Antibody Fv design against sporulation protein SsgA

Target, SsgA: MHALTTPITMRLITGERHTRDLDVAWSYRPDDPCVISLDFRGSGSDAVWELSRDLLAAGVRTPAGEGDVHVSPFDGTRTLIALGGVEGVALLAVRTEELDRFLAATDELVPAGSEHSRIDWDHDLARLLAG

Starting Fv, with heavy and light chains each numbered sequentially: VH: EVQLQQSGAELVKPGASVKLSCTASGFLILMLQIHWVKQRPEKGLEWIGRIYDVLGSIKYDPKFQDKATITADTSSNTAYLQLSSLTSEDTAVYYCAGQAANGFDYWGQGTTLTVSS VL: DIQMTQSPASLSASVGETVTITCRASGNIDNELAWYQQKQGKSPQLLVYNANNLQDGVPSRFSGSGSGTQYSLKINSLQPEDFGSYYCQHYDDDSVTFGGGTKLEIK

Co-folded model of the target and the binder:
């Protein structure tokens, strides 16, 4: 199965009426089916964030948070994602239709609620022991 | 699950100021619109204003512009309503309410303020 | 500035009856309207948003309708737990306005 990777523009909110657009690579791998990766390295950062797919799906409709990641509706067209760290919270807006489209594509590869059936325990264990 | 917990009842004298609090759990308060609502028995529900801290945006009903100050503190995950120059007309229950995208989905339990000499 | 006129101010009805509460806006509000229930001694609870969308967990005997300047909340087959006060609310980006409220008493 092939990984999904797509660029999505996200808007970093840095203050009142101050924003900066970032090109972020969103990735999903069927062999790591609970996780969506956001790669900011193409935008001059060295950050890669791994987010729960279920959290993103829930946060599109109602406020949802786990650990350092919080997701909620922002307005009628955008979803807000907060990424927390020791130095503060990064606030990023993404168009909800683009997020929904990405989530739908991941659901076609591995339907929500069937993620644990995609884990190949014998294969993953063999790779770990070979290394 | 988002929950809003408000500070306890206040009994204060006319002319004083009071600061009421609304602490969120289960979510970051800066990502919610936090509204303040006054309820006196004869007046029903009155909107005071709201803060949307992610945008640095604060709005007030004109009737409360000179009475109320709304703030938030992200480190304590708490929103505040400060009421100044208190009179008997300020005696009411005050609610905080959270809004994500649709109506006021989350409500605090209310804080009773009594202004009495 | 949008004004909301809610009627009736009070209403008595028997269990099993159908009641309708109305809200009239001073100008077109494009379905930016919500309905709340408040039981005695408790916080308000959202029933309906965007005029006709039922909030999750609200019984289907509640429904909202209307457009433009006229909106209604309908409660079919009234139950004892429906006693309390009901408020309409207009909201937009800048402001929120509540209706005057309707006190519903069950006989």
């Amino acid at each position: 199965m092939h990984a999904l990777t797509t660029p999505i523009t996200m808007r970093l909110i840095t203050g009142e009426r101050h924003t900066r657009d970032l090109d972020v690579a969103w990735s999903y791998r069927p062999d790591d089916p609970c996780v969506i990766s956001l790669d900011f390295r193409g935008s001059g950062s060295d950050a890669v964030w791994e987010l729960s797919r279920d959290l993103l799906a829930a946060g599109v409709r109602t406020p949802a948070g786990e650990g350092d990641v919080h997701v909620s509706p922002f307005d009628g067209t955008r979803t807000l994602i907060a990424l927390g760290g020791v130095e503060g919270v990064a606030l990023l807006a993404v168009r909800t239709e683009e997020l929904d489209r990405f989530l739908a594509a991941t659901d076609e590869l591995v339907p929500a609620g069937s993620e644990h059936s995609r884990i190949d325990w014998d294969h993953d264990l063999a790779r770990l022991l070979a290394g | 699950e988002v929950q809003l917990q408000q500070s306890g009842a206040e009994l204060v004298k006319p002319g004083a100021s009071v600061k009421l609090s609304c602490t969120a759990s289960g979510f970051l308060i800066l990502m919610l619109q936090i509204h303040w609502v006054k309820q006196r028995p004869e007046k029903g529900l009155e909107w005071i204003g709201r803060i949307y801290d992610v945008l640095g945006s604060i709005k007030y009903d004109p009737k409360f512009q000179d009475k109320a100050t709304i703030t938030a503190d992200t480190s304590s995950n708490t929103a505040y309503l400060q009421l100044s120059s208190l009179t008997s007309e300020d005696t009411a229950v005050y609610y905080c309410a959270g809004q994500a995208a649709n109506g006021f989905d989350y409500w605090g339990q209310g804080t009773t303020l009594t202004v009495s000499s | 500035d949008i004004q909301m006129t809610q009627s009736p101010a009070s209403l008595s009805a028997s269990v099993g009856e159908t009641v309708t509460i109305t809200c009239r806006a001073s100008g077109n509000i494009d379905n930016e309207l919500a309905w709340y229930q408040q039981k005695q001694g408790k916080s308000p609870q959202l029933l309906v948003y965007n005029a006709n969308n039922l909030q999750d967990g609200v019984p289907s005997r509640f429904s909202g309708s209307g457009s433009g300047t006229q909106y209604s909340l309908k409660i079919n087959s009234l139950q004892p737990e429906d006693f309390g006060s009901y408020y309409c609310q207009h909201y937009d980006d800048d402001s929120v306005t509540f209706g005057g409220g309707t006190k519903l008493e069950i006989k």

Every structure and outcome described here was computed, not measured, so all statements about binding are predictions.

Candidate 1. Two heavy-chain changes were made to the starting design, the first reference: V to A at position 54 (CDR-H2) and A to G at position 101 (CDR-H3). V54 had packed against target L80, and A101 against target P73. The candidate scored above the reference and replaced it. A54 only grazed target L91, and G101 brushed target P73, F74 and D75. Heavy V2 gained contact with target P63, while heavy L55 reached target I13 and formed a backbone hydrogen bond with target E16. Smaller residues may have let the loops settle closer, though neither change can be credited alone.

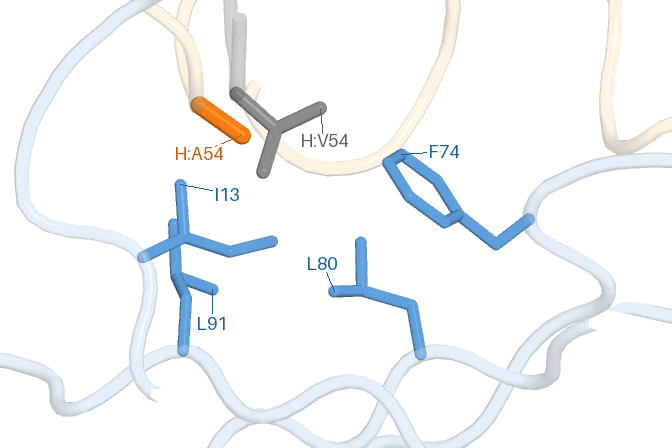
Heavy V to A at position 54 near target I13, F74, L80 and L91, with the old side chain gray, the new one orange and target residues blue. The close-ups each come from a single predicted structure, whose polar contacts are dashed; the description keeps to bonds found in a majority of the models.

Candidate 2. The heavy chain changed from F to Y at position 27 (CDR-H1) and Y to Q at position 52 (CDR-H2). F27 had lain against target P63, A64, H70, V71 and S72, and Y52 against target F74. This pair ranked far lower than the reference, and no reliable complex was predicted. An added hydroxyl at 27 or the lost ring at 52 could each have been responsible.

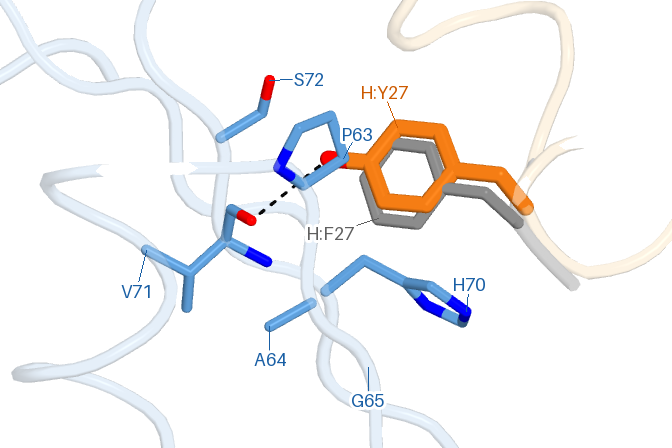
Heavy F to Y at position 27, with target P63, A64 and H70 to S72.

Candidate 3. Heavy position 100 in CDR-H3 went from A to W. The alanine had rested on target P63. The result scored far below the reference, with no clear placement on the target. Probably a space suited to a methyl group could not take an indole ring.

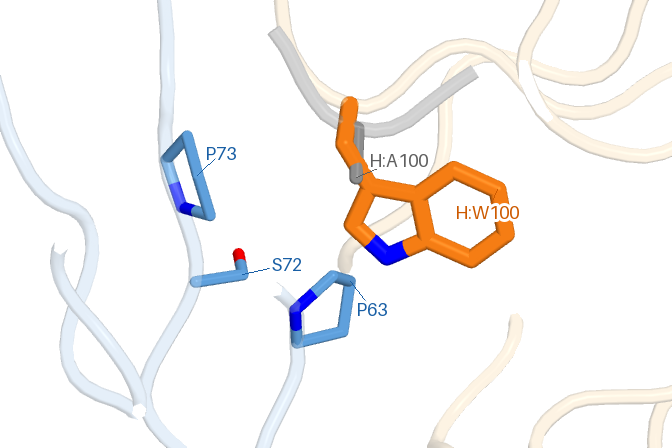
Heavy A to W at position 100, with target P63, S72 and P73.

Candidate 4. Heavy CDR-H1 received F to I at position 27 and M to Y at position 31. F27 had covered the target patch around P63 and H70, while M31 had touched target H70, V71, L80 and A82. The candidate ranked far lower, and its binding mode was uncertain. Exchanging a flat ring for a branched chain, or flexible methionine for a rigid ring, may have spoiled the fit.

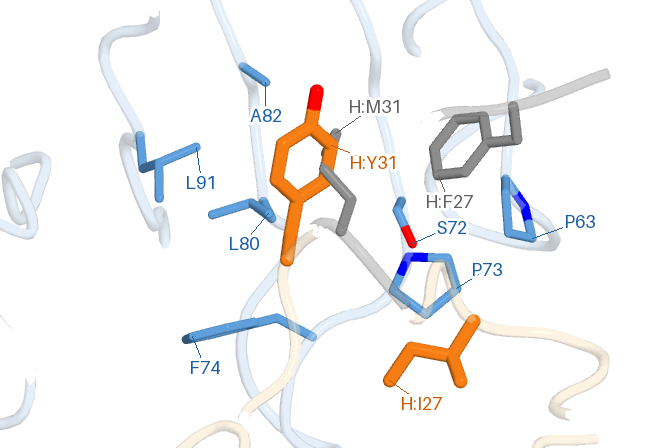
Heavy F to I at position 27 and M to Y at position 31, with target P63, S72, F74, L80 and A82.

Candidate 5. The only change was Y to I at heavy position 52, where tyrosine had packed against target F74. It scored below the reference and was dropped. I52 still touched F74, heavy M31 reached target L91, and heavy Q33 hydrogen-bonded to the F74 backbone, but the bond between heavy L55 and target E16 disappeared. Tyrosine's broad ring may have suited F74 better and helped position the loop.

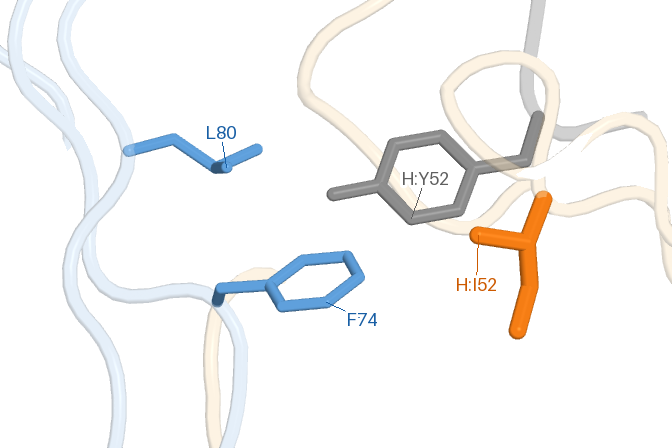
Heavy Y to I at position 52, with target F74 and L80.

Candidate 6. Heavy CDR-H2 changed from L to E at position 55. The leucine had touched target I13 and F74, and its backbone had bonded to target E16. The candidate fell far below the reference and yielded no dependable pose. Glutamate probably removed useful hydrophobic packing, and it also brought a negative charge near acidic E16.

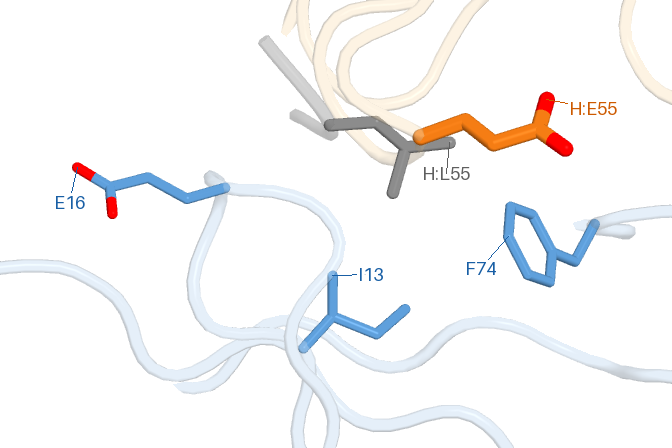
Heavy L to E at position 55, with target I13, E16 and F74.

Candidate 7. Heavy position 30 in CDR-H1, which had contacted target L91, went from L to W. This candidate ranked higher and became the reference. W30 touched both V89 and L91 on the target, although heavy M31 lost target V71 and heavy L55 lost target I13. The larger ring likely covered more of this hydrophobic strand surface, outweighing those losses.

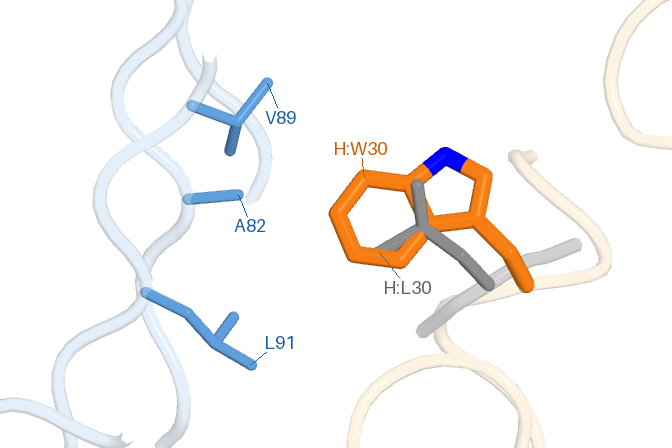
Heavy L to W at position 30, with target A82, V89 and L91.

Candidate 8. The change was F to L at heavy position 27, whose ring had met target P63, A64, H70 and S72. It scored far below the reference, and the complex could not be modelled with confidence. Because this change stood alone, it showed that hydrophobicity was not enough here. The patch seemed to need phenylalanine's particular size and flat shape.

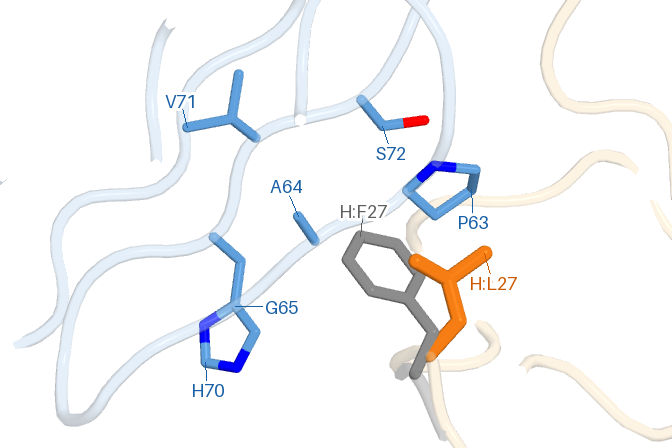
Heavy F to L at position 27, overlaid on the reference pose, with target P63, A64 and H70 to S72.

Candidate 9. The heavy chain took G to D at position 56 (CDR-H2) and D to A at position 105 (CDR-H3). Neither old residue had held a steady target contact. The pair scored above the reference and was carried forward. D56 barely reached target E16, A105 made no lasting contact, and heavy L55 regained target I13. These contacts did little to explain the gain, which may have come from altered loop shape through either change.

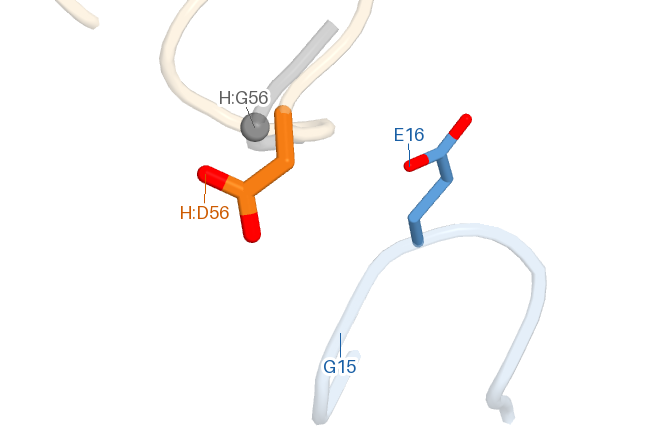
Heavy G to D at position 56, with target G15 and E16.

Candidate 10. Heavy position 29 in CDR-H1 changed from I to L, at a site without steady target contact. The candidate ranked about level with the reference, which was kept. L29 also stayed clear of the target, so the two isomers apparently served equally well.

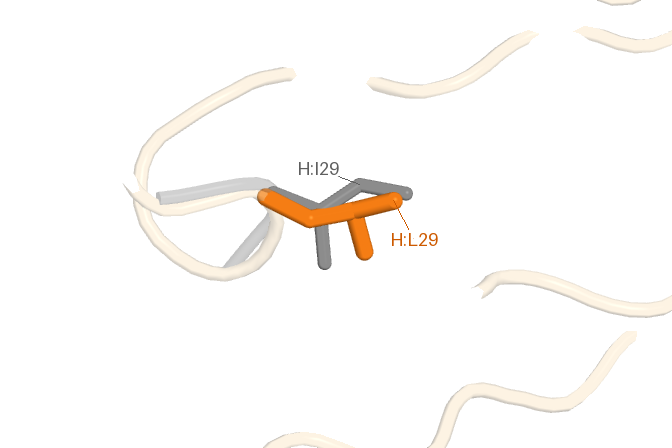
Heavy I to L at position 29, with no target residue close enough to draw.

Candidate 11. This candidate combined L to G at heavy position 55 with D to M at light position 56 (CDR-L2). Heavy L55 had packed against target I13 and F74, whereas light D56 had made no regular contact. It ranked far lower, with no trustworthy pose. Loss of the leucine's packing was the likelier cause, in line with candidate 6, but the light-chain change could have contributed.

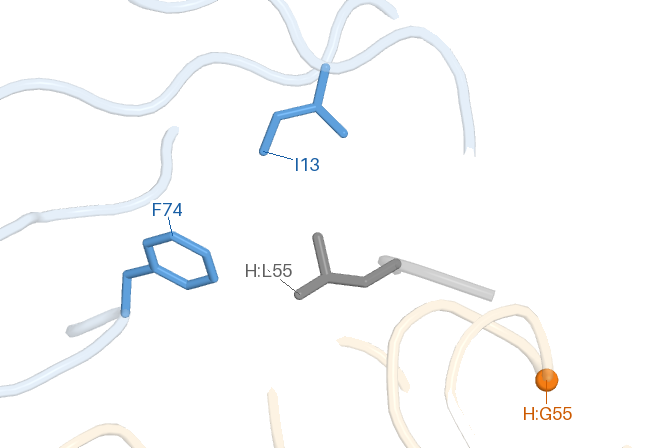
Heavy L to G at position 55, overlaid on the reference pose, with target I13 and F74.

Candidate 12. Light CDR-L2 changed from N to T at position 53, where asparagine had not consistently touched the target. The candidate scored about the same as the reference and was not adopted. T53 made no steady contact either, as expected for a mild polar swap outside the interface.

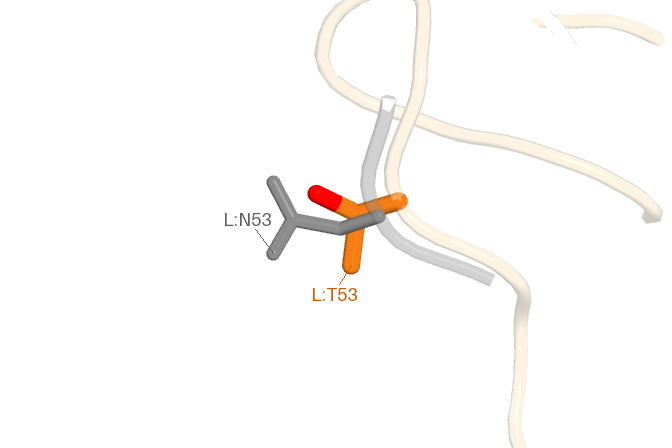
Light N to T at position 53, with no target residue in drawing range.

Candidate 13. The heavy change I to L at position 29 returned, now with F to M at position 104 (CDR-H3). Both old residues had lacked stable target contacts. The ranking hardly moved, and the reference stood. Neither new residue engaged the target, and keeping both sites hydrophobic probably preserved the loops.

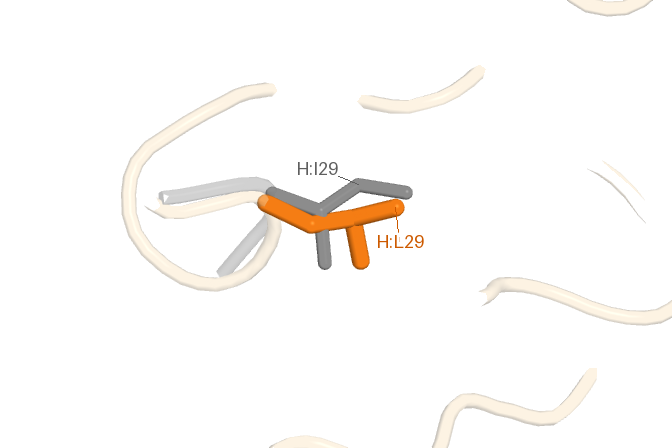
Heavy I to L at position 29, with no target residue near enough to show.

Candidate 14. Heavy CDR-H1 changed from W to Y at position 30 and M to F at position 31. In the current reference, W30 had touched target A82 and L91, and M31 target H70, L80 and A82. The candidate scored far below it and had no well-defined pose. As in candidate 4, a ring at 31 may have fitted poorly, though losing tryptophan could also have mattered.

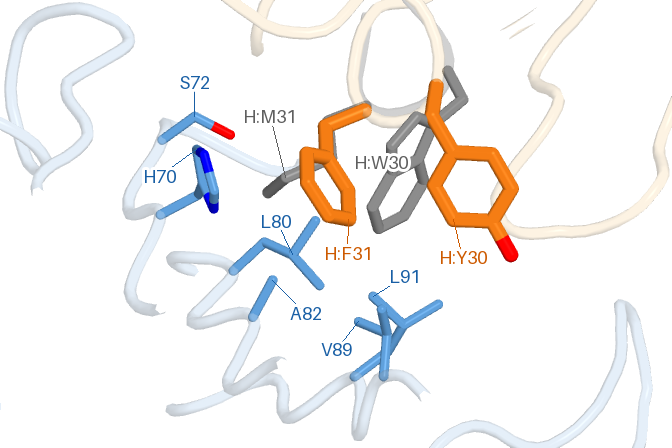
Heavy W to Y at position 30 and M to F at position 31, with target H70, L80, A82, V89 and L91.

Candidate 15. The heavy changes were F to N at position 27 and Y to F at position 52. F27 had contacted target P63, A64, H70 and S72, and Y52 target F74. Together they ranked far lower, leaving the pose unresolved. Small, polar asparagine was the stronger suspect, since position 52 kept its ring, but the effects were not separated.

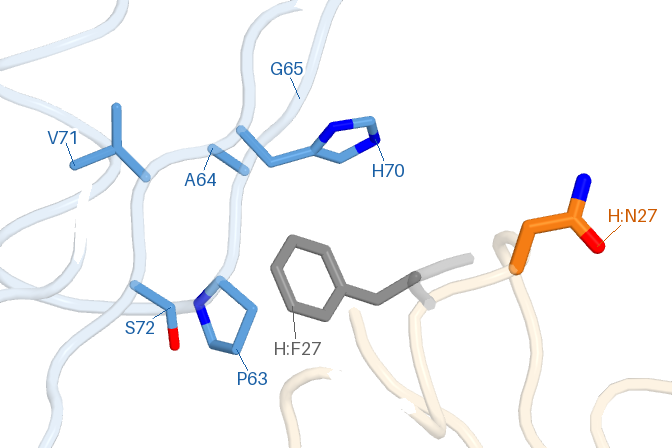
Heavy F to N at position 27, with target P63, A64 and H70 to S72.

Candidate 16. The heavy chain changed from F to W at position 27 and G to R at position 101. F27 had occupied the same target patch, while G101 had skimmed target P73, F74 and D75. The candidate scored far below the reference, and no convincing complex emerged. Both changes added bulk close to the target, so either could have caused crowding.

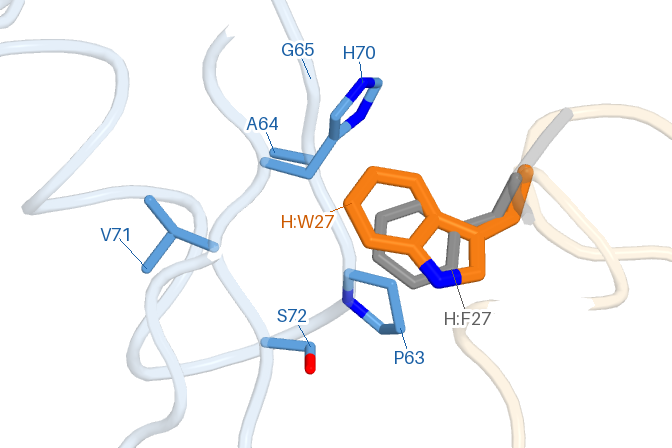
Heavy F to W at position 27, with target P63, A64 and H70 to S72.

Candidate 9 was the best overall and ranked far higher than the start, with a confidently predicted interface. It carried five heavy-chain changes: L to W at position 30, V to A at 54, G to D at 56, A to G at 101 and D to A at 105.

Final Fv: VH: EVQLQQSGAELVKPGASVKLSCTASGFLIWMLQIHWVKQRPEKGLEWIGRIYDALDSIKYDPKFQDKATITADTSSNTAYLQLSSLTSEDTAVYYCAGQAGNGFAYWGQGTTLTVSS VL: DIQMTQSPASLSASVGETVTITCRASGNIDNELAWYQQKQGKSPQLLVYNANNLQDGVPSRFSGSGSGTQYSLKINSLQPEDFGSYYCQHYDDDSVTFGGGTKLEIK

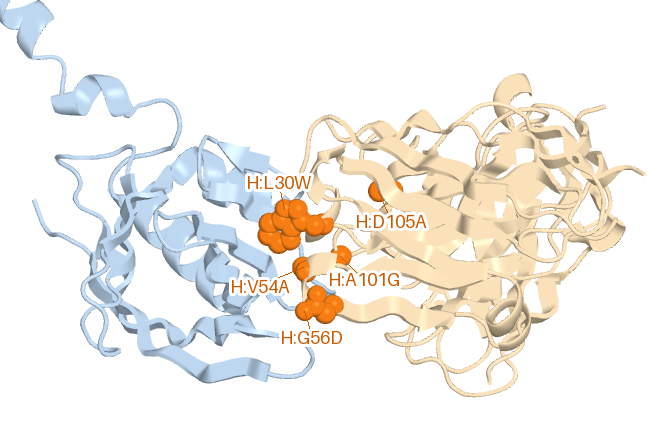
The final complex, with the target pale blue, the binder pale orange and side chains differing from the start as orange spheres.

The predictions favored a largely hydrophobic interface carried by the heavy chain. At its center, heavy F27 lay against target P63, A64, H70 and S72, and every candidate replacing it ranked far lower. Heavy L28 added contact with target H70, while heavy V2, L32, A100 and Y106 gathered around target P63, with Y106 also hydrogen-bonding to target T62.

Elsewhere on the heavy chain, the predictions favored large W30 against target A82 and L91, aromatic Y52 against target F74, hydrophobic L55 against target I13 and F74, and a small residue at 100. Flexible M31, on target H70, L80 and A82, and small residues at 54 and 101 also looked preferable, though these were tested only in pairs. The changes to avoid were replacing F27, adding a large ring at 100, putting an acidic residue at 55 and, less certainly, placing glycine at 55 or a ring at 31.